The target is a toxin of the PemK/MazF family, from a type II toxin-antitoxin system of an unclassified Paenibacillus: MSYIPSQGDIIYLDFNPTKGYEQAGHRPAVVVSNNEFHRTGMMMVVPVTNTIQRHPLHIHLNEDNKIKGKIMCEQMKSLDYKARSPYKVDVLPSSILEEVIEIIQSCF

The starting binder is a nanobody: EVQLVESGGGLVQAGGSLRLSCAASGSISSIDPMGWYRQAPGKQRVVVASILSGGDTYYSNSVKGRFTISRDNAKNTVYLQMNSLKPEDTAVYYCWLMNEYYNDYWGQGTQVTVSS

The predicted pose of the binder on its target:
Amino acid sequence: MSYIPSQGDIIYLDFNPTKGYEQAGHRPAVVVSNNEFHRTGMMMVVPVTNTIQRHPLHIHLNEDNKIKGKIMCEQMKSLDYKARSPYKVDVLPSSILEEVIEIIQSCF
Amino acid sequence: EVQLVESGGGLVQAGGSLRLSCAASGSISSIDPMGWYRQAPGKQRVVVASILSGGDTYYSNSVKGRFTISRDNAKNTVYLQMNSLKPEDTAVYYCWLMNEYYNDYWGQGTQVTVSS
């Protein structure tokens, strides 16, 4: 049975192939798209990094989450979740998810 | 650099058991997660199981109840105990891990073949 995304899931997935400064390889990510969108077979995700470099569009994960690091809101991608074999490891608290979505919206 | 050494694969009859292990060495300060992927002929590489340093585990639905992942944090080693093996488990099994910067590393793979 393949993974079916839910908004707020923290997942591992393969971001390859990538170009330029795009985040590459397997890494954690947050599902930001809603469940209605997932019916298309696609999901929108933002990757997680654990670098110390500050960035105004990065939001720290809660210390209670199993996954550490910062959510890179500027690097949202729309991906075919069936082709990338993601798996869920955690859920983002709703307050942090709301903040992530607000920042993404501010880029439009 | 990080080096991964896998062992424990081989040929086994259906219903049998194998234990895979993978030791990580080299320039690593922290490893989280560690795990196993597999790739059957003509198919994409998919997750089998993973484990966090704190002990939280994930298993794909196809292996739940039959496979057990564990890790020895002091030895940077991850294990996969595979019980009740089925022909569908035949694949190349890859050790996988991430460092503290979320750079991923992969083993060369070890063949597991389950005959009926």

Residues are numbered sequentially along each chain, not by an antibody scheme. Every structure and outcome described here is computed, and none has been measured.

The site combines strand residues of the target (Tyr12, Arg27, Pro28, Val48, Thr49 and Tyr87) with loop residues (His26, Asn50, Lys66, Lys68 and Ser85). The nanobody meets it with all three CDRs and part of its framework. Each trial is compared with the parent, the best design so far, and substitutions are always in the binder.

Trial 1 changes Glu100 to Asn, Tyr101 to Ser and Tyr102 to Phe. One would expect this variant to bind far more weakly than the parent. In the parent, Tyr102 lies against the target's Arg27, Pro28, Val48, Thr49 and Asn50 and hydrogen-bonds to the Lys68 backbone. Phe lacks the hydroxyl for that bond, though the other CDR3 changes may also matter.

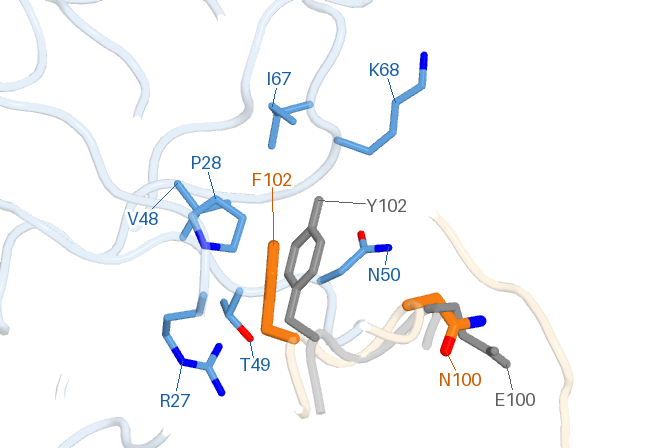
Tyr102 to Phe and Glu100 to Asn, laid onto the parent's pose near target Arg27, Asn50 and Lys68, with old side chains gray, new ones orange and target residues blue. Throughout, dashed lines are the polar contacts of just the one model drawn; the discussion ignores those that don't recur across predictions.

Trial 2 changes Ser50 to Thr in CDR2. Predicted affinity goes down. Ser50 touches and hydrogen-bonds to the target's Tyr87. Thr keeps a hydroxyl, so its extra methyl may be the difficulty, but the variant cannot be placed reliably enough to tell.

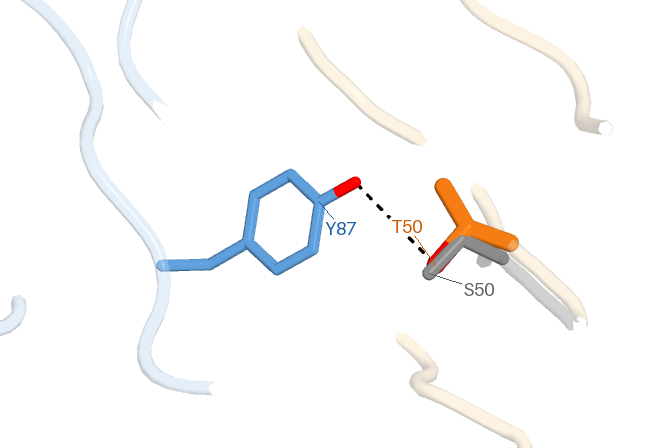
Ser50 to Thr beside target Tyr87.

Trial 3 combines Asp56 to Gln, Trp96 to Ile and Asp104 to Leu. With these introduced, modelled affinity falls sharply. Gln cannot reproduce the salt bridge from Asp56 to the target's Lys66. Ile is much smaller than the indole spanning the target's Tyr12, His26 and Tyr87, and Leu's side chain cannot hydrogen-bond to the His26 backbone. Any of these could contribute.

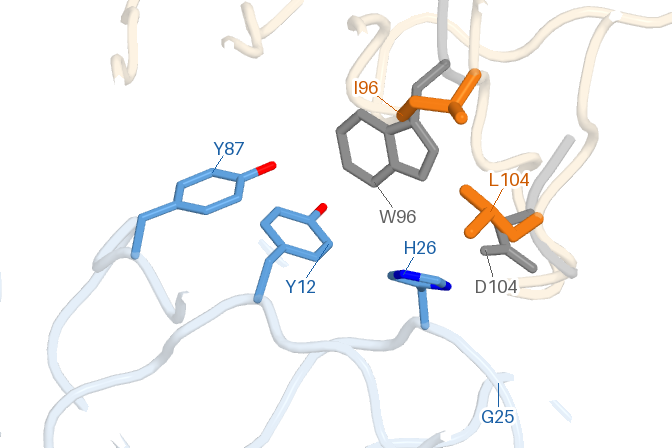
Asp104 to Leu and Trp96 to Ile near target Tyr12, His26 and Tyr87.

Trial 4 changes Asp56 to Ser, Tyr58 to Ala and Tyr101 to His. Binding is expected to be much weaker. The variant gives up both the charge facing the target's Lys66 and a ring resting on its Tyr87. These seem likelier causes than the change at Tyr101, which only grazes the target.

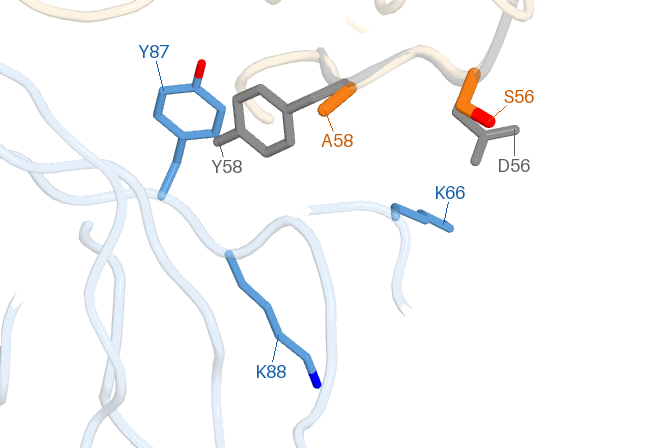
Tyr58 to Ala and Asp56 to Ser, laid onto the parent's pose near target Lys66 and Tyr87.

Trial 5 changes Tyr102 to Ala alone. Predicted affinity drops steeply, and no dependable pose remains. A methyl group can neither cover the target surface from Arg27 to Asn50 nor reach the Lys68 backbone, which suggests that this tyrosine is an anchor.

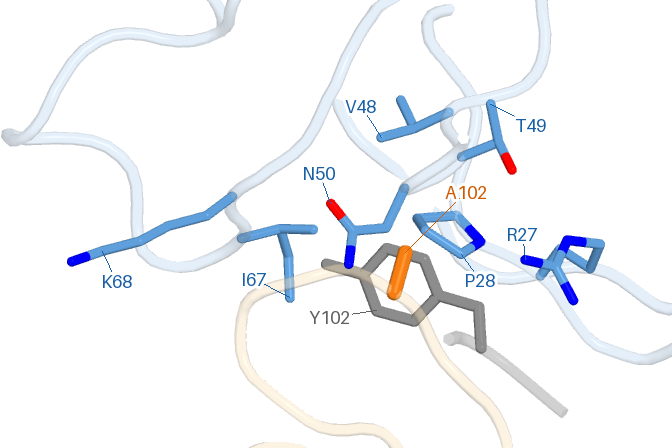
Tyr102 to Ala among target Arg27, Pro28, Val48, Thr49, Asn50 and Lys68.

Trial 6 brings together Leu52 to Ile, Asp56 to Pro and Asp104 to Leu. Modelled affinity falls a long way. Leu52 and Asp56 both contact the target's Lys66 in the parent, so that contact is disturbed twice, while position 104 loses the polar group facing His26. The effects cannot be separated.

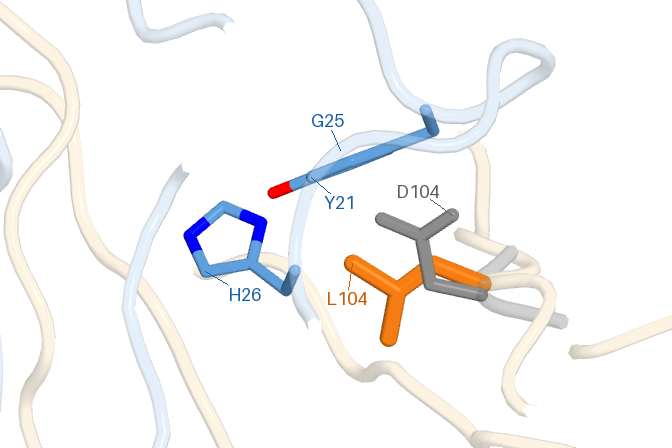
Asp104 to Leu near target Tyr21, Gly25 and His26.

Trial 7 changes Pro33 to Ala, Ser50 to Val and Tyr101 to Phe. One would expect weaker binding than the parent's. Ala offers less surface to the target's Tyr12 than Pro does, and Val cannot hydrogen-bond to its Tyr87. Both are plausible costs, although the variant's placement is uncertain.

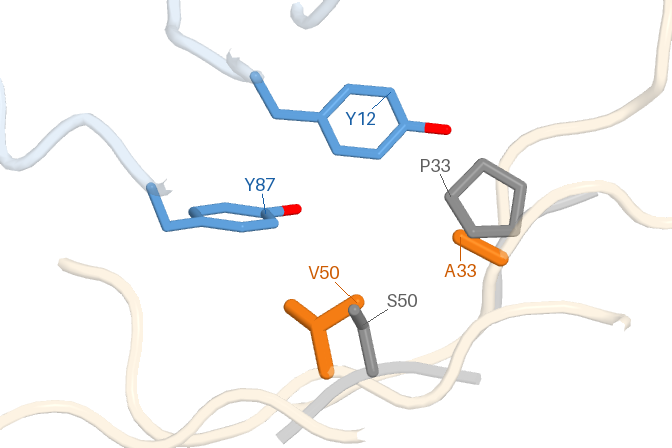
Ser50 to Val and Pro33 to Ala beside target Tyr12 and Tyr87.

Trial 8 changes Asp56 to Pro by itself. Predicted affinity goes down markedly. Pro removes the carboxylate that pairs with the target's Lys66 and also restricts the CDR2 backbone, so lost charge and altered loop shape are both possible causes.

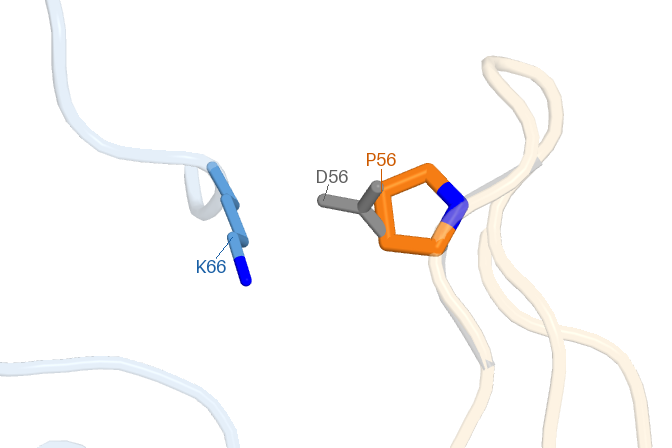
Asp56 to Pro, laid onto the parent's pose beside target Lys66.

Trial 9 changes Pro33 to Gly. With Gly introduced, computed affinity falls heavily. The proline ring rests on the target's Tyr12, whereas Gly has no side chain to put there and probably loosens CDR1 as well.

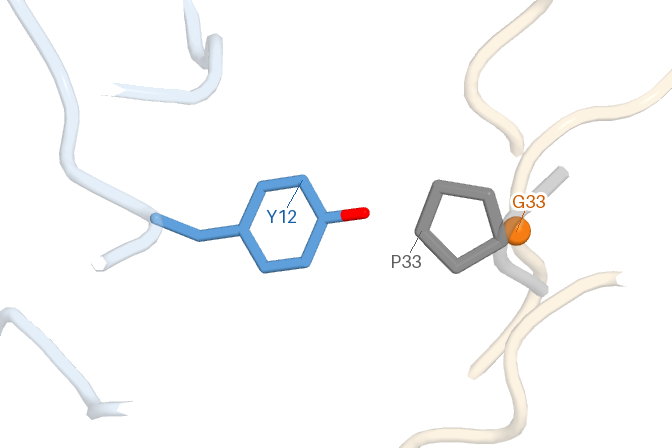
Pro33 to Gly, laid onto the parent's pose beside target Tyr12.

Trial 10 changes Met98 to Leu. One would expect this variant to bind more tightly, and it becomes the parent. Met touches the target's Tyr12, His26 and Arg27, while Leu keeps only Tyr12. Elsewhere, the binder's Tyr102 gains a backbone hydrogen bond to Arg27, and its Gln44 loses one to Ser85. The shorter, less flexible Leu may let CDR3 settle better despite touching less.

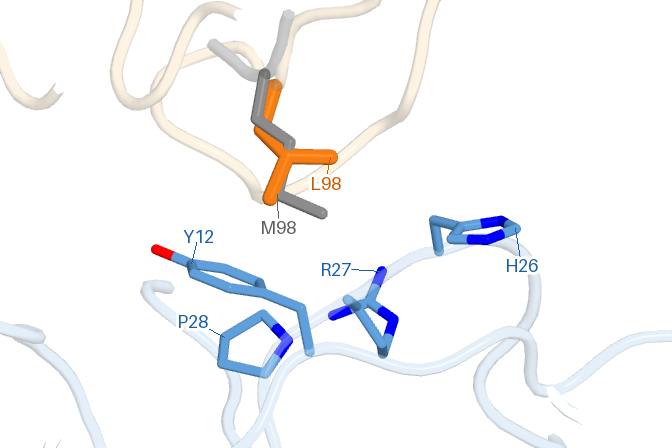
Met98 to Leu near target Tyr12, His26, Arg27 and Pro28.

Trial 11 combines Ser50 to Asn, Tyr58 to Phe and Glu100 to Asp. Predicted affinity is far lower than that of the Leu98 parent. The first two alter neighbors of the target's Tyr87, and the third shortens a residue whose backbone bonds to the target's Asn50. Without a trustworthy pose, the cause is unclear.

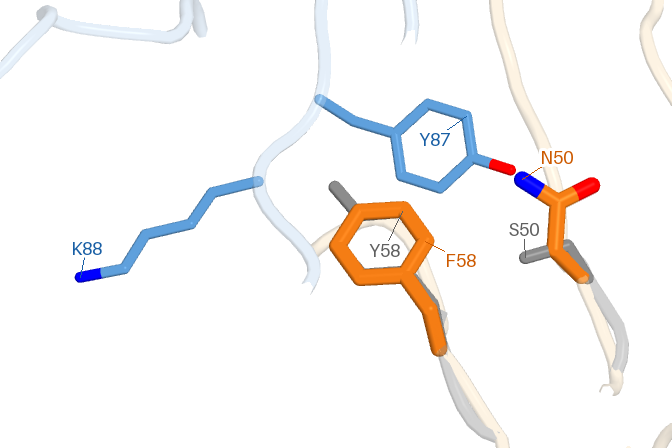
Tyr58 to Phe and Ser50 to Asn, laid onto the parent's pose near target Tyr87 and Lys88.

Trial 12 changes Glu100 to Asp alone. Modelled affinity falls. Both the negative charge and the backbone hydrogen bond to the target's Asn50 survive, so the contacts do not explain the loss.

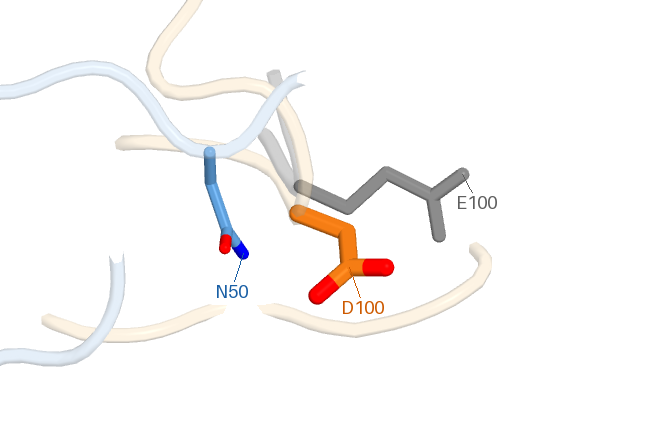
Glu100 to Asp beside target Asn50.

Trial 13 changes Ser50 to Asn alone. The variant is expected to bind much more weakly. Asn can form hydrogen bonds, but its larger amide may not fit where Ser meets the target's Tyr87 in this parent.

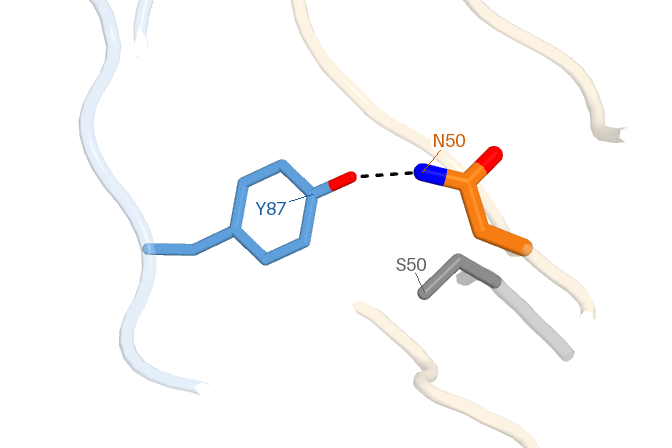
Ser50 to Asn beside target Tyr87.

Trial 14 changes Pro33 to Gly, Asp56 to Ile and Tyr102 to Phe. Predicted affinity drops substantially. Gly33 was already costly alone, Ile cannot form a salt bridge with the target's Lys66, and Phe has no hydroxyl for the Lys68 backbone. The result says little about any one of them.

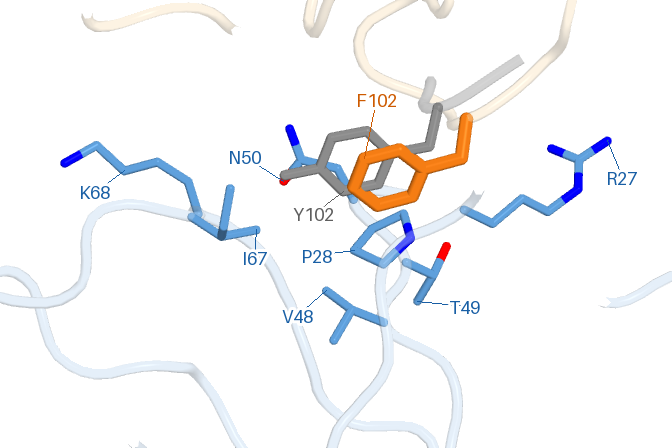
Tyr102 to Phe near target Arg27, Pro28, Asn50 and Lys68.

Trial 15 combines Pro33 to Gln, Ser50 to Asn and Tyr58 to Phe. With these introduced, modelled affinity rises greatly, and the variant becomes the parent. Gln33 keeps the contact with the target's Tyr12 and adds a hydrogen bond to Tyr87. The binder's Asn50 also bonds to Tyr87, and Phe58 lies against it.

The pose shifts as well. The binder's Asp32 now touches and hydrogen-bonds to the target's Tyr12, and its Tyr37 reaches Gly25. Framework residues Gln44, Arg45 and Val47 lose contacts with the target's Lys82, Ser85 and Tyr87, respectively. Since Asn at position 50 fared badly alone, it may need the shifted pose. Gln33 is never tested by itself, so the gain belongs to the combination.

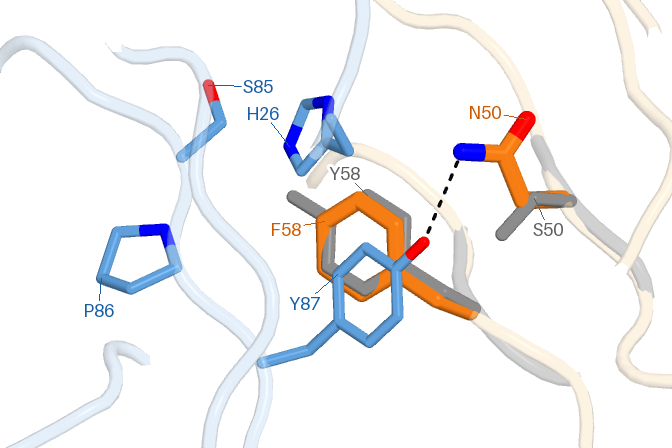
Tyr58 to Phe and Ser50 to Asn near target His26 and Tyr87, with the old binder laid onto the new pose.

Trial 16 changes Glu100 to His. One would expect far weaker binding than the new parent's. Glu100 bonds to the target's Asn50 through its backbone, which His could also do. As with Asp, the side chain seems to matter in a way the contacts do not reveal.

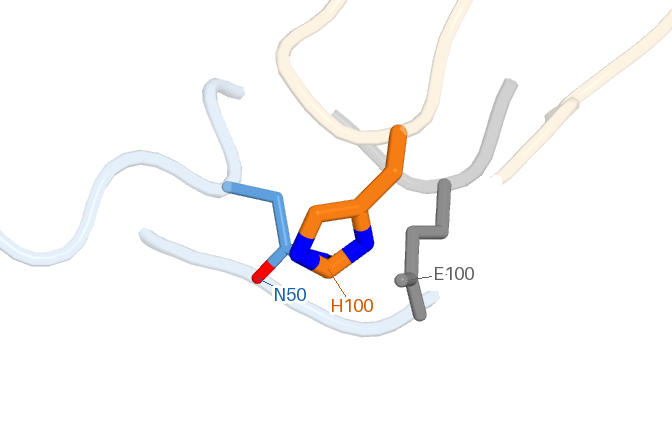
Glu100 to His beside target Asn50.

Trial 17 changes Gln33 to Pro, Asn50 to Ser and Asp104 to Ser. Predicted affinity goes down sharply. Pro33 cannot bond to the target's Tyr87, and Ser104 trades the parent's salt bridge with Arg27 for a hydrogen bond to the His26 backbone. The pose shifts, restoring some earlier packing but pulling the binder's Asp32 off Tyr12. Both the reversions and the lost charge may contribute.

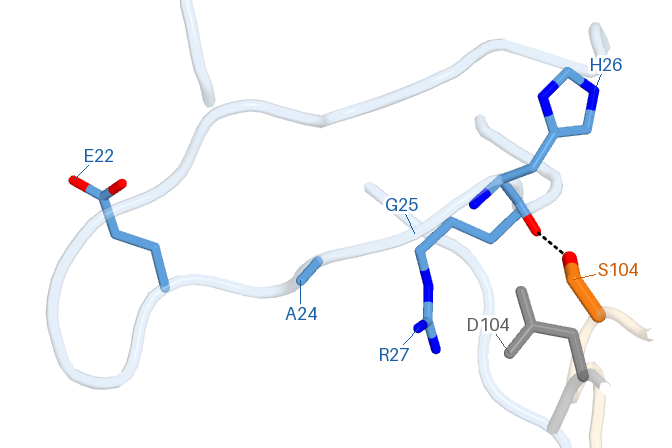
Asp104 to Ser near target Gly25, His26 and Arg27.

The best design is the one from trial 15, carrying Gln33, Asn50, Phe58 and Leu98: EVQLVESGGGLVQAGGSLRLSCAASGSISSIDQMGWYRQAPGKQRVVVANILSGGDTFYSNSVKGRFTISRDNAKNTVYLQMNSLKPEDTAVYYCWLLNEYYNDYWGQGTQVTVSS

It is predicted to bind far better than the starting nanobody, with moderate confidence in the modelled interface.

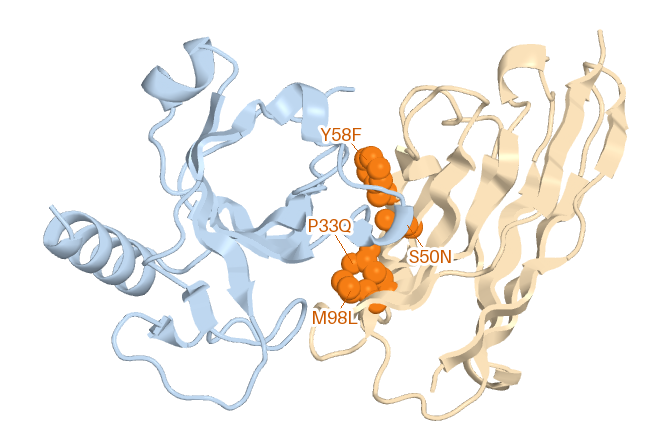
The final complex, with the target pale blue, the binder pale orange and side chains that differ from the start as orange spheres.

The predictions favor a binder that meets the target's two tyrosines with both packing and hydrogen bonds. Tyr87 takes amides at binder positions 33 and 50 together with a ring at 58, while Tyr12 takes Asp32, Gln33 and Leu98. The binder's Tyr102 appears to anchor CDR3, with its ring against Pro28, Val48, Thr49 and Asn50 and a hydrogen bond to the Lys68 backbone. Aspartates at 56 and 104 pair with the target's Lys66 and Arg27, and the binder's Tyr37, Trp96 and Trp106 cover the loop around Gly25 and His26. Glu is preferred at 100, for reasons that remain unclear.

The predictions argue against Ala at 102, Gly at 33, Pro at 56, Asp or His at 100, and Thr or Asn as a lone change at 50. Every variant lacking either salt-bridging aspartate also fares worse, though usually alongside other substitutions. Positions around the target's Tyr87 are best judged together, because a residue that is costly alone can be part of a favored combination.